# Side-chain replacements in a minibinder against a bacterial GGDEF domain

The binding site on this bacterial GGDEF domain-containing protein poses a mixed chemical problem. Aromatic and aliphatic side chains lie among acidic, basic and amide groups, so a binder has to cover nonpolar surface while giving partners to the polar groups it shields from water.

Target sequence: EDCEHMFTYRKNIDAEKRKEALANIDEMTGCYTKKATERMIDRALMRHPDAAHAFFIFDIDNFKQANDGFGHAFGDRCIREFSSRIRKHFREHDIVGRIGGDEFVAFIPIPNAAWAEEKARELVEALNFVCSDGTAQWKLSASIGVAISPAAGSRFIEVYQNADAALYQSKKGGKRQFTITRG

Starting 70-residue minibinder: LVELSPAAKARLAALPESSLDELLAIVLAEMDDDDDRDWFRRRFDRQADFVGENERDRRRLFREFRRRFL

The predicted pose of the binder on its target:
């Protein structure tokens, strides 16, 4: 009976945790949701104000063409593959979120800016691939903006804005590239 | 994406920092491509959503976008 009460209590706690995880996780990609990502990064910045982090924004180049040309089911396949490739380059404890339909974010501690640059370079290459469902094929690439905190900001919105400006430069420069900023 | 005309730059430079909607209108009017306009509008809206009604953050957003195009 004591075991039955503890089992029921633990099962209820586990259900609450699963419910919170579902609210924080994007079902299609397994990335954190927009709001969860914002909250987690704000918390990390607040708790570790002197630690260097890299804030990556990933945007799928020409994604509208994939949807328009091959339909939403194909576009969803591209999203799943894109997100899978991103997540493989980060550890389980790293913050990886989906901010919009074709926009992803990653936030990680770094030893120095050169490390973030090498990581961004690897990601541009990994995110350049052909998405296929066996019939339709579409070549995707990523534009990446990277902001180095705390130089680029001490709050999510500040670091995000700087990373977004860097992303804009990557798009302006011809896509399939990255740009890094310290703010 | 777009480089603003001298006239658009002048209009943008003259805007008060509370004029996010006018800033957006100026930038979008300078874009020729519907896909570029959609992309920029989505990014603008996303950032506006993050800042919400916080006036300090809205002015920061304005300054960041203005700097991007001036």

All structures and binding changes described here are computational predictions, not experimental observations. Each trial makes one replacement in the reference, the best design up to that point.

## Trial 1: F50Y

Predicted affinity falls with F50Y, in binder helix 3. Phe50 lies against target Lys34, Glu38, Ile99, Phe156 and Tyr160. Tyrosine gains a hydrogen bond to target Asp42 and contacts Ile157, but leaves Lys34, Ile99 and Tyr160. Accommodating the hydroxyl appears to cost more in packing than the new bond returns, and Phe50 is kept.

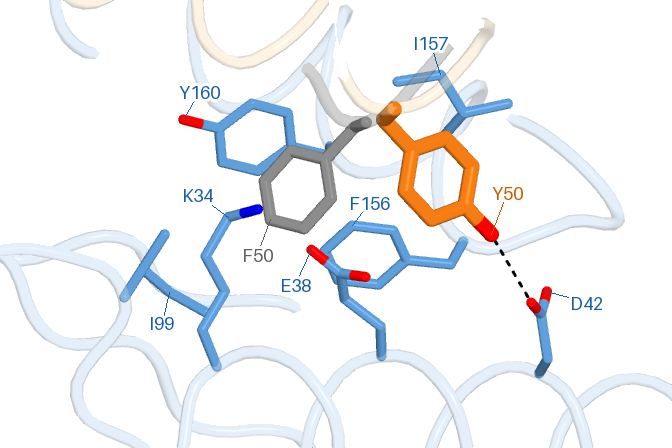
F50Y is shown with the old side chain in gray, the new one in orange and target residues, including Asp42, Ile99 and Phe156, in blue. Each close-up shows one of several predicted models, with close polar atoms joined by dashes; some don't hold up in repeat predictions, and the text doesn't count them.

## Trial 2: Q47A

The calculation disfavors Q47A, also in helix 3. Gln47 rests against target Tyr160 and Asp164 and hydrogen-bonds to the latter, whereas alanine only grazes the surface. Binder Leu61 gains contact with target Gln161, but binder Arg60 loses its hydrogen bond there. A methyl group probably leaves this position underfilled, and the reference is unchanged.

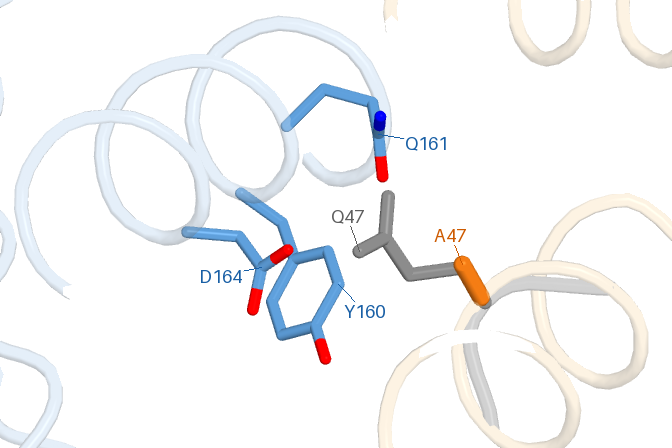
Q47A is shown with target Tyr160, Gln161 and Asp164.

## Trial 3: R68I

R68I, in helix 4, lowers predicted affinity sharply and is discarded. Arg68 forms a salt bridge with target Asp164 and lies along Ala165 and Tyr168. The variant cannot be placed reliably on the target, so its contacts are unknown. A short, branched hydrocarbon plausibly lacks the reach and polar tip that suit this position.

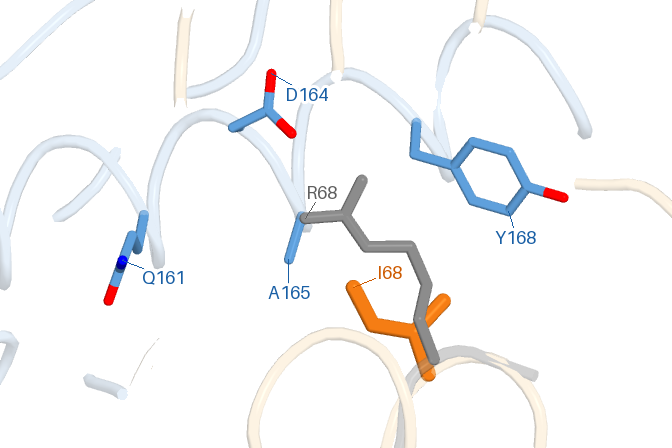
R68I is overlaid on the earlier design's pose beside target Asp164, Ala165 and Tyr168.

## Trial 4: Q47F

Predicted affinity is essentially unchanged by Q47F, so the reference stands. Phenylalanine gives up the hydrogen bond to target Asp164 but keeps contact with that residue and Tyr160, and extends to Ile157 and Gln161. Broader packing seems roughly to offset the lost bond, a compensation that alanine is too small to provide.

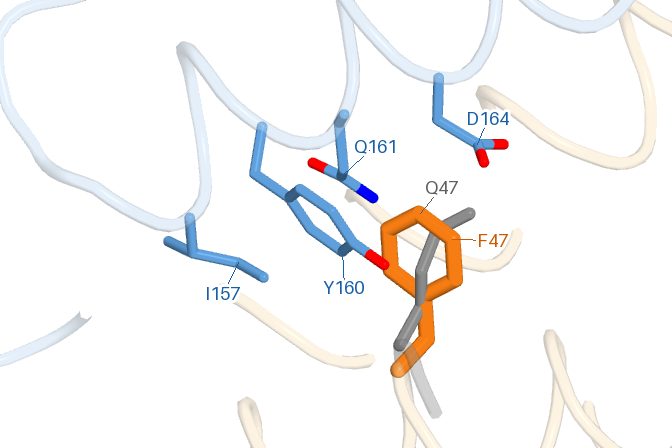
Q47F is shown with target Ile157, Tyr160, Gln161 and Asp164.

## Trial 5: E3D

With E3D, in the binder's N-terminal loop, predicted affinity rises. Glu3 has no persistent partner on the target, whereas Asp3 forms a salt bridge with target Lys172. Because the charge is the same, the gain probably comes from geometry: a side chain shorter by one methylene places its carboxylate differently and has less freedom to lose on pairing. E3D enters the reference.

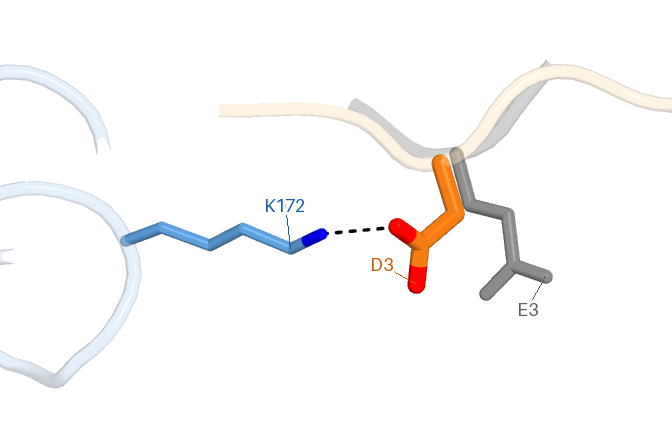
E3D is shown with target Lys172.

## Trial 6: R46L

R46L, in helix 3, is strongly disfavored by the calculation. Arg46 lies against Ile99 and Glu103 in the target's strands and forms a salt bridge with Glu103. Leucine contacts target Ile99 and Lys34 but no longer engages Glu103, and binder Phe50 loses contact with target Ile157. Nonpolar contact alone appears insufficient beside this carboxylate, so Arg46 stays.

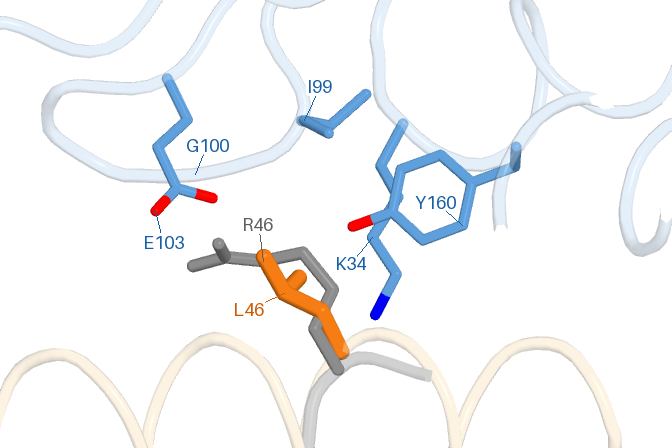
R46L is shown with target residues including Lys34, Ile99 and Glu103.

## Trial 7: E64N

The calculation favors E64N, in helix 4. Binder Glu64 makes only glancing contact with target Gln161, while Asn64 hydrogen-bonds to it. The shorter, neutral amide can both donate and accept hydrogen bonds, which may make it a better partner for glutamine. The reference now carries E3D+E64N.

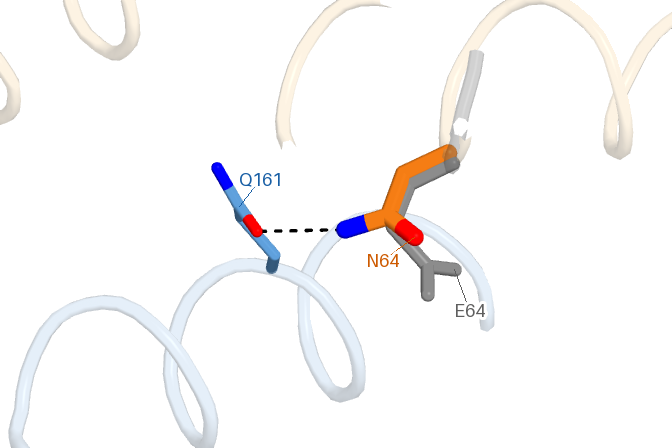
E64N is shown with target Gln161.

## Trial 8: M31L

Predicted affinity falls with M31L, in a binder loop, and methionine is retained. Met31 only brushes target Tyr168, and leucine makes no lasting contact. Elsewhere, binder Phe40 separates from target Tyr168 and binder Leu1 from target Lys172. The direct contact explains little, although the branched side chain may shift neighboring parts of the binder.

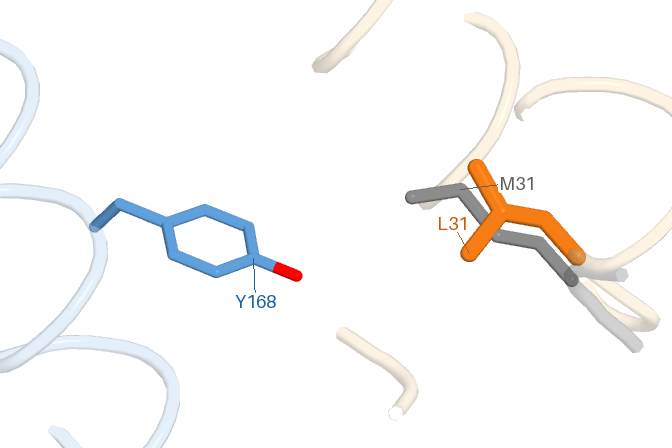
M31L is shown with target Tyr168.

## Trial 9: D57L

D57L, in helix 4, lowers predicted affinity and is not carried forward. Binder Asp57 forms a salt bridge with target Arg155, which leucine exchanges for marginal contact with target Ile157. A close approach of like charges, binder Arg56 and target Arg155, also disappears, but that relief apparently does not make up for the lost ion pair.

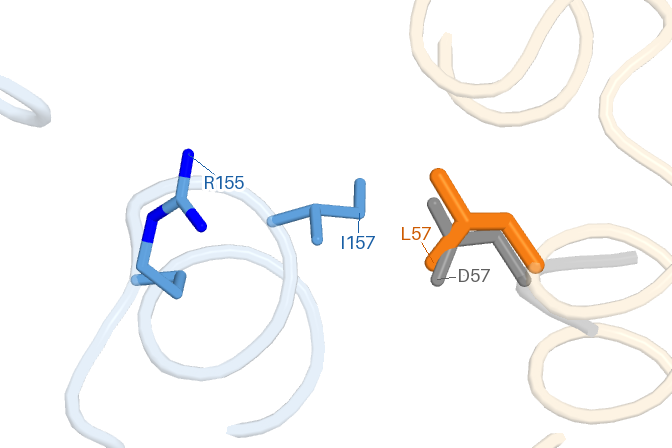
D57L is shown with target Arg155 and Ile157.

## Trial 10: R68K

Predicted affinity falls steeply with R68K, and arginine is kept. Lysine preserves the salt bridge to target Asp164 and the contacts with Ala165 and Tyr168, so local contacts do not explain the result. The losses lie at the binder's N-terminus, where Leu1 leaves target Lys171 and Lys172 and the Val2 backbone loses its hydrogen bond to target Tyr168. Positive charge alone seems unable to reproduce what arginine provides.

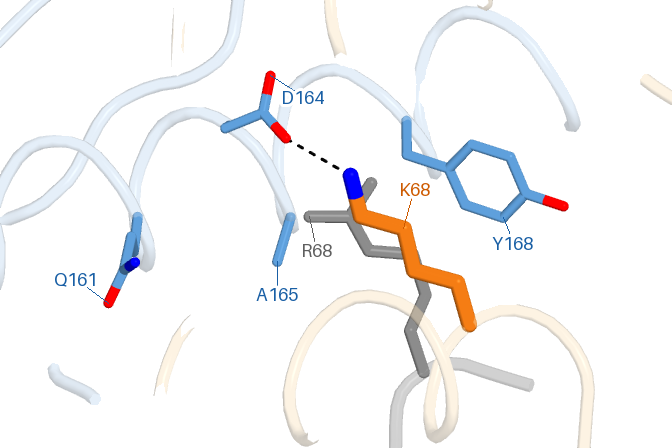
R68K is shown with target Gln161, Asp164, Ala165 and Tyr168.

## Trial 11: R46P

The calculation strongly disfavors R46P, leaving the reference as it is. No dependable bound arrangement emerges, so any explanation rests on general chemistry. Like leucine, proline cannot replace the salt bridge from Arg46 to target Glu103. It also lacks a backbone amide hydrogen and may distort helix 3, which carries much of the interface.

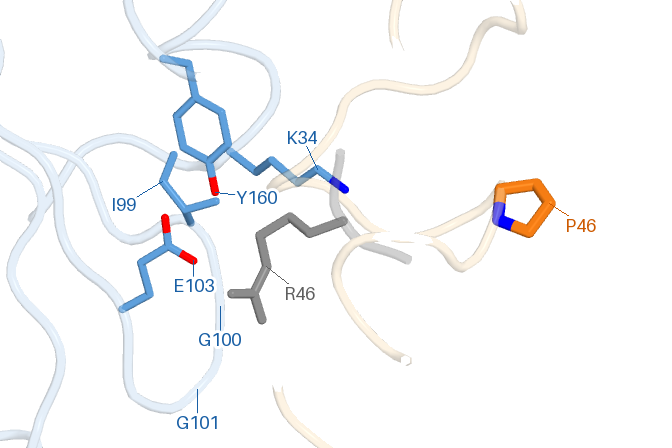
R46P is overlaid on the earlier design's pose beside target Lys34, Ile99, Glu103 and Tyr160.

## Trial 12: L61H

L61H, in helix 4, brings a large fall in predicted affinity and is dropped. Leu61 sits against target Gln161, which histidine scarcely reaches. This modest change does not account for so large an effect. The polar, flat imidazole may also fit poorly among the binder's own side chains.

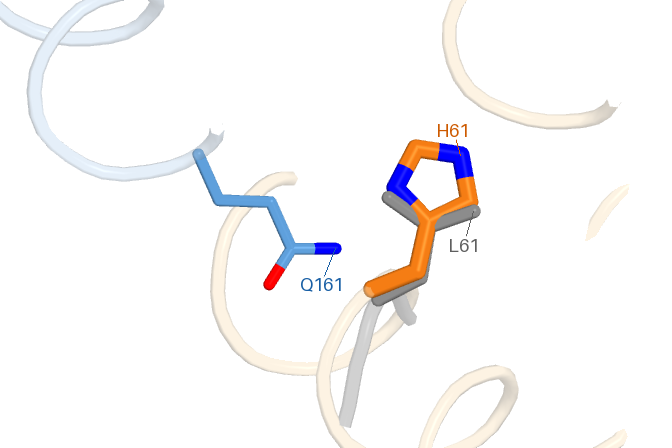
L61H is shown with target Gln161.

## Trial 13: R68L

R68L is heavily disfavored by the calculation and is not adopted. Leucine maintains contact with target Ala165 and Tyr168 but cannot pair with Asp164. Binder Phe40 also leaves target Tyr168, and binder Arg43 loses its hydrogen bond to target Tyr160. A new hydrogen bond from binder Arg46 to the backbone of target Ile99 appears too little to offset these losses.

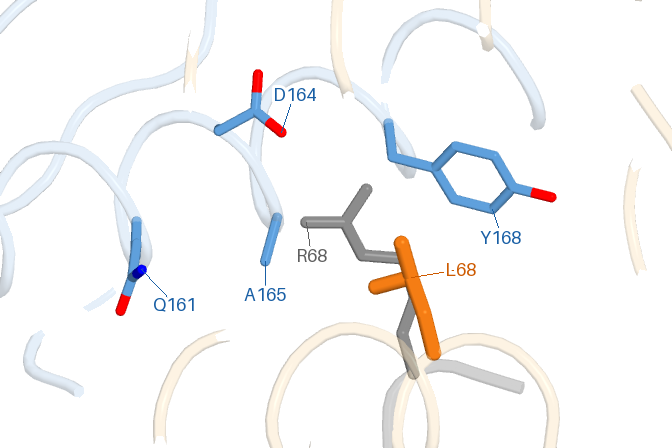
R68L is shown with target Gln161, Asp164, Ala165 and Tyr168.

## Trial 14: R68Q

With R68Q, predicted affinity falls, though less than with isoleucine, lysine or leucine. Glutamine keeps only the contact with target Ala165, and binder Val2 and Phe40 disengage from target Tyr168. Binder Arg43 gains contact with target Asp164 and Tyr168, but the contacts do not clearly explain the milder penalty. Arg68 remains in the reference.

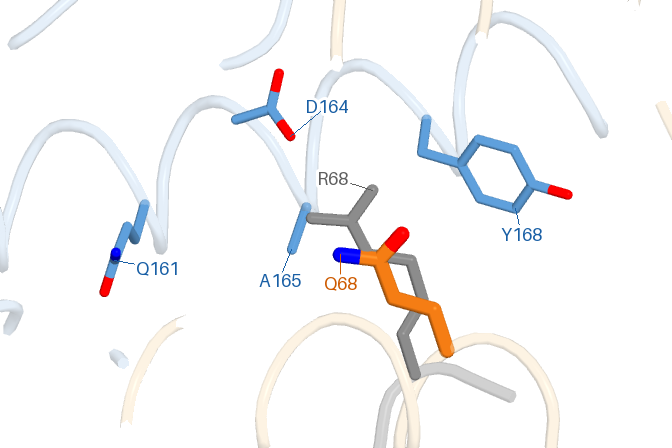
R68Q is shown with target Gln161, Asp164, Ala165 and Tyr168.

## Trial 15: Q47L

Predicted affinity rises with Q47L. Leucine fits against target Tyr160, Gln161 and Asp164, giving up glutamine's hydrogen bond to Asp164, while binder Arg43 loses its salt bridge to target Asp59. Together with the alanine and phenylalanine results, this suggests that a well-sized nonpolar group matters more here than the hydrogen bond. Even polar residues offer ring faces and methylene groups for packing. The reference becomes E3D+Q47L+E64N.

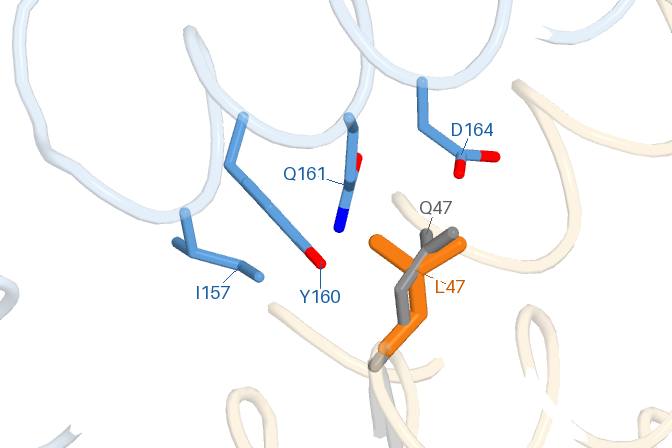
Q47L is shown with target Ile157, Tyr160, Gln161 and Asp164.

## Trial 16: R60Q

R60Q, in helix 4, leaves predicted affinity about level and is not carried forward. Arg60 forms a salt bridge with target Glu158 but also lies near the positive charge of target Arg155. Glutamine has neither interaction and only skims target Gln161. Removing an attraction and a repulsion together may amount to little net change.

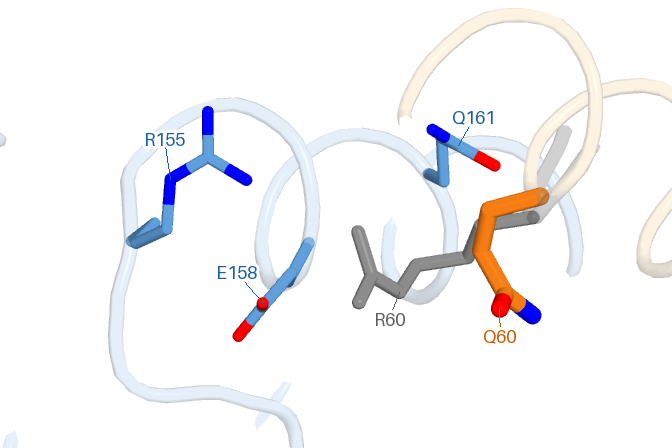
R60Q is shown with target Arg155, Glu158 and Gln161.

## Trial 17: W39R

W39R, in helix 3, sharply reduces predicted affinity. Trp39 hydrogen-bonds to target Asp59 and nestles among Asp59, Leu167, Tyr168 and Lys171. Arginine loses these contacts and brings its charge close to target Lys175, although binder Arg43 regains its salt bridge to Asp59. This lysine-bordered patch appears to suit a broad, neutral ring with a hydrogen-bond donor, and Trp39 is kept.

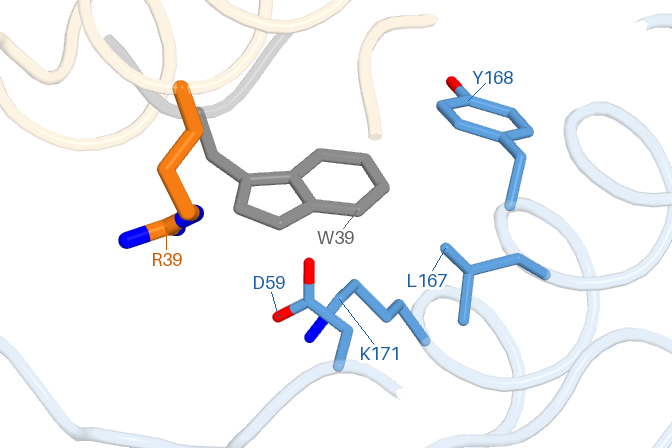
W39R is shown with target Asp59, Leu167, Tyr168 and Lys171.

## Trial 18: R68E

The calculation strongly disfavors R68E, and the reference holds. Glutamate still touches target Tyr168 but loses Ala165 and the salt bridge to Asp164, which it probably repels. Binder Arg43 gains the same contacts as with R68Q, but here loses its salt bridge to target Glu103. The charge reversal thus seems to disturb pairing beyond its own position.

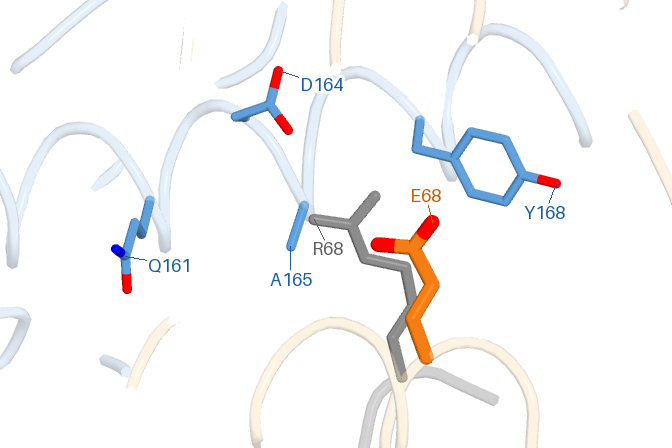
R68E is shown with target Gln161, Asp164, Ala165 and Tyr168.

## E3D+Q47L+E64N

The best design overall carries E3D+Q47L+E64N. The calculation favors it over the starting design by a large margin, and its interface is predicted with confidence.

Final sequence: LVDLSPAAKARLAALPESSLDELLAIVLAEMDDDDDRDWFRRRFDRLADFVGENERDRRRLFRNFRRRFL

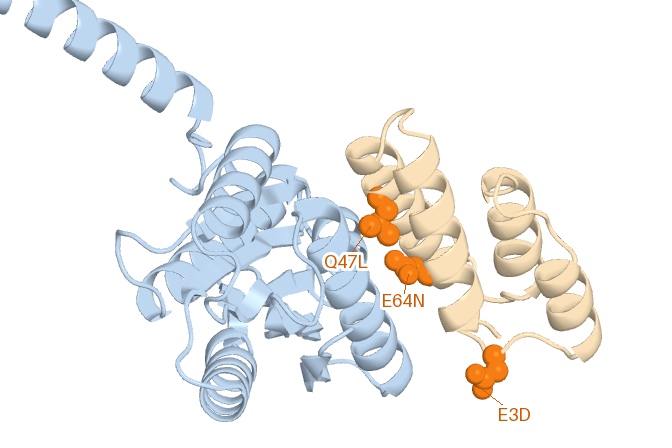
The final complex is shown with the target in pale blue, the binder in pale orange and the E3D+Q47L+E64N side chains as orange spheres.

## What the target wants from a binder

The predictions favor nonpolar anchors on binder helix 3: Trp39 beside target Leu167 and Tyr168, and Phe50 among target Ile99, Phe156 and Tyr160. Between them, binder position 47 does best with leucine, while alanine appears too small and phenylalanine offers no gain over glutamine. Leucine is also preferred to histidine at binder position 61, and methionine to leucine at position 31.

Around these anchors, the predictions favor polar side chains matched in both charge and shape. Binder Arg46 and Arg68 pair with target Glu103 and Asp164, respectively, and binder Arg43, which no trial replaces, bridges both acids. Binder Asp3 and Asp57 pair with target Lys172 and Arg155, and a short amide at binder position 64 suits target Gln161. Binder position 60 tolerates either arginine or glutamine.

The calculation argues against a hydroxyl on the ring at binder position 50, arginine at 39, proline at 46, and leucine in place of the salt-bridging residues at 46, 57 and 68. It disfavors every replacement tried for Arg68, including lysine, so matching the charge at that position is not expected to be enough.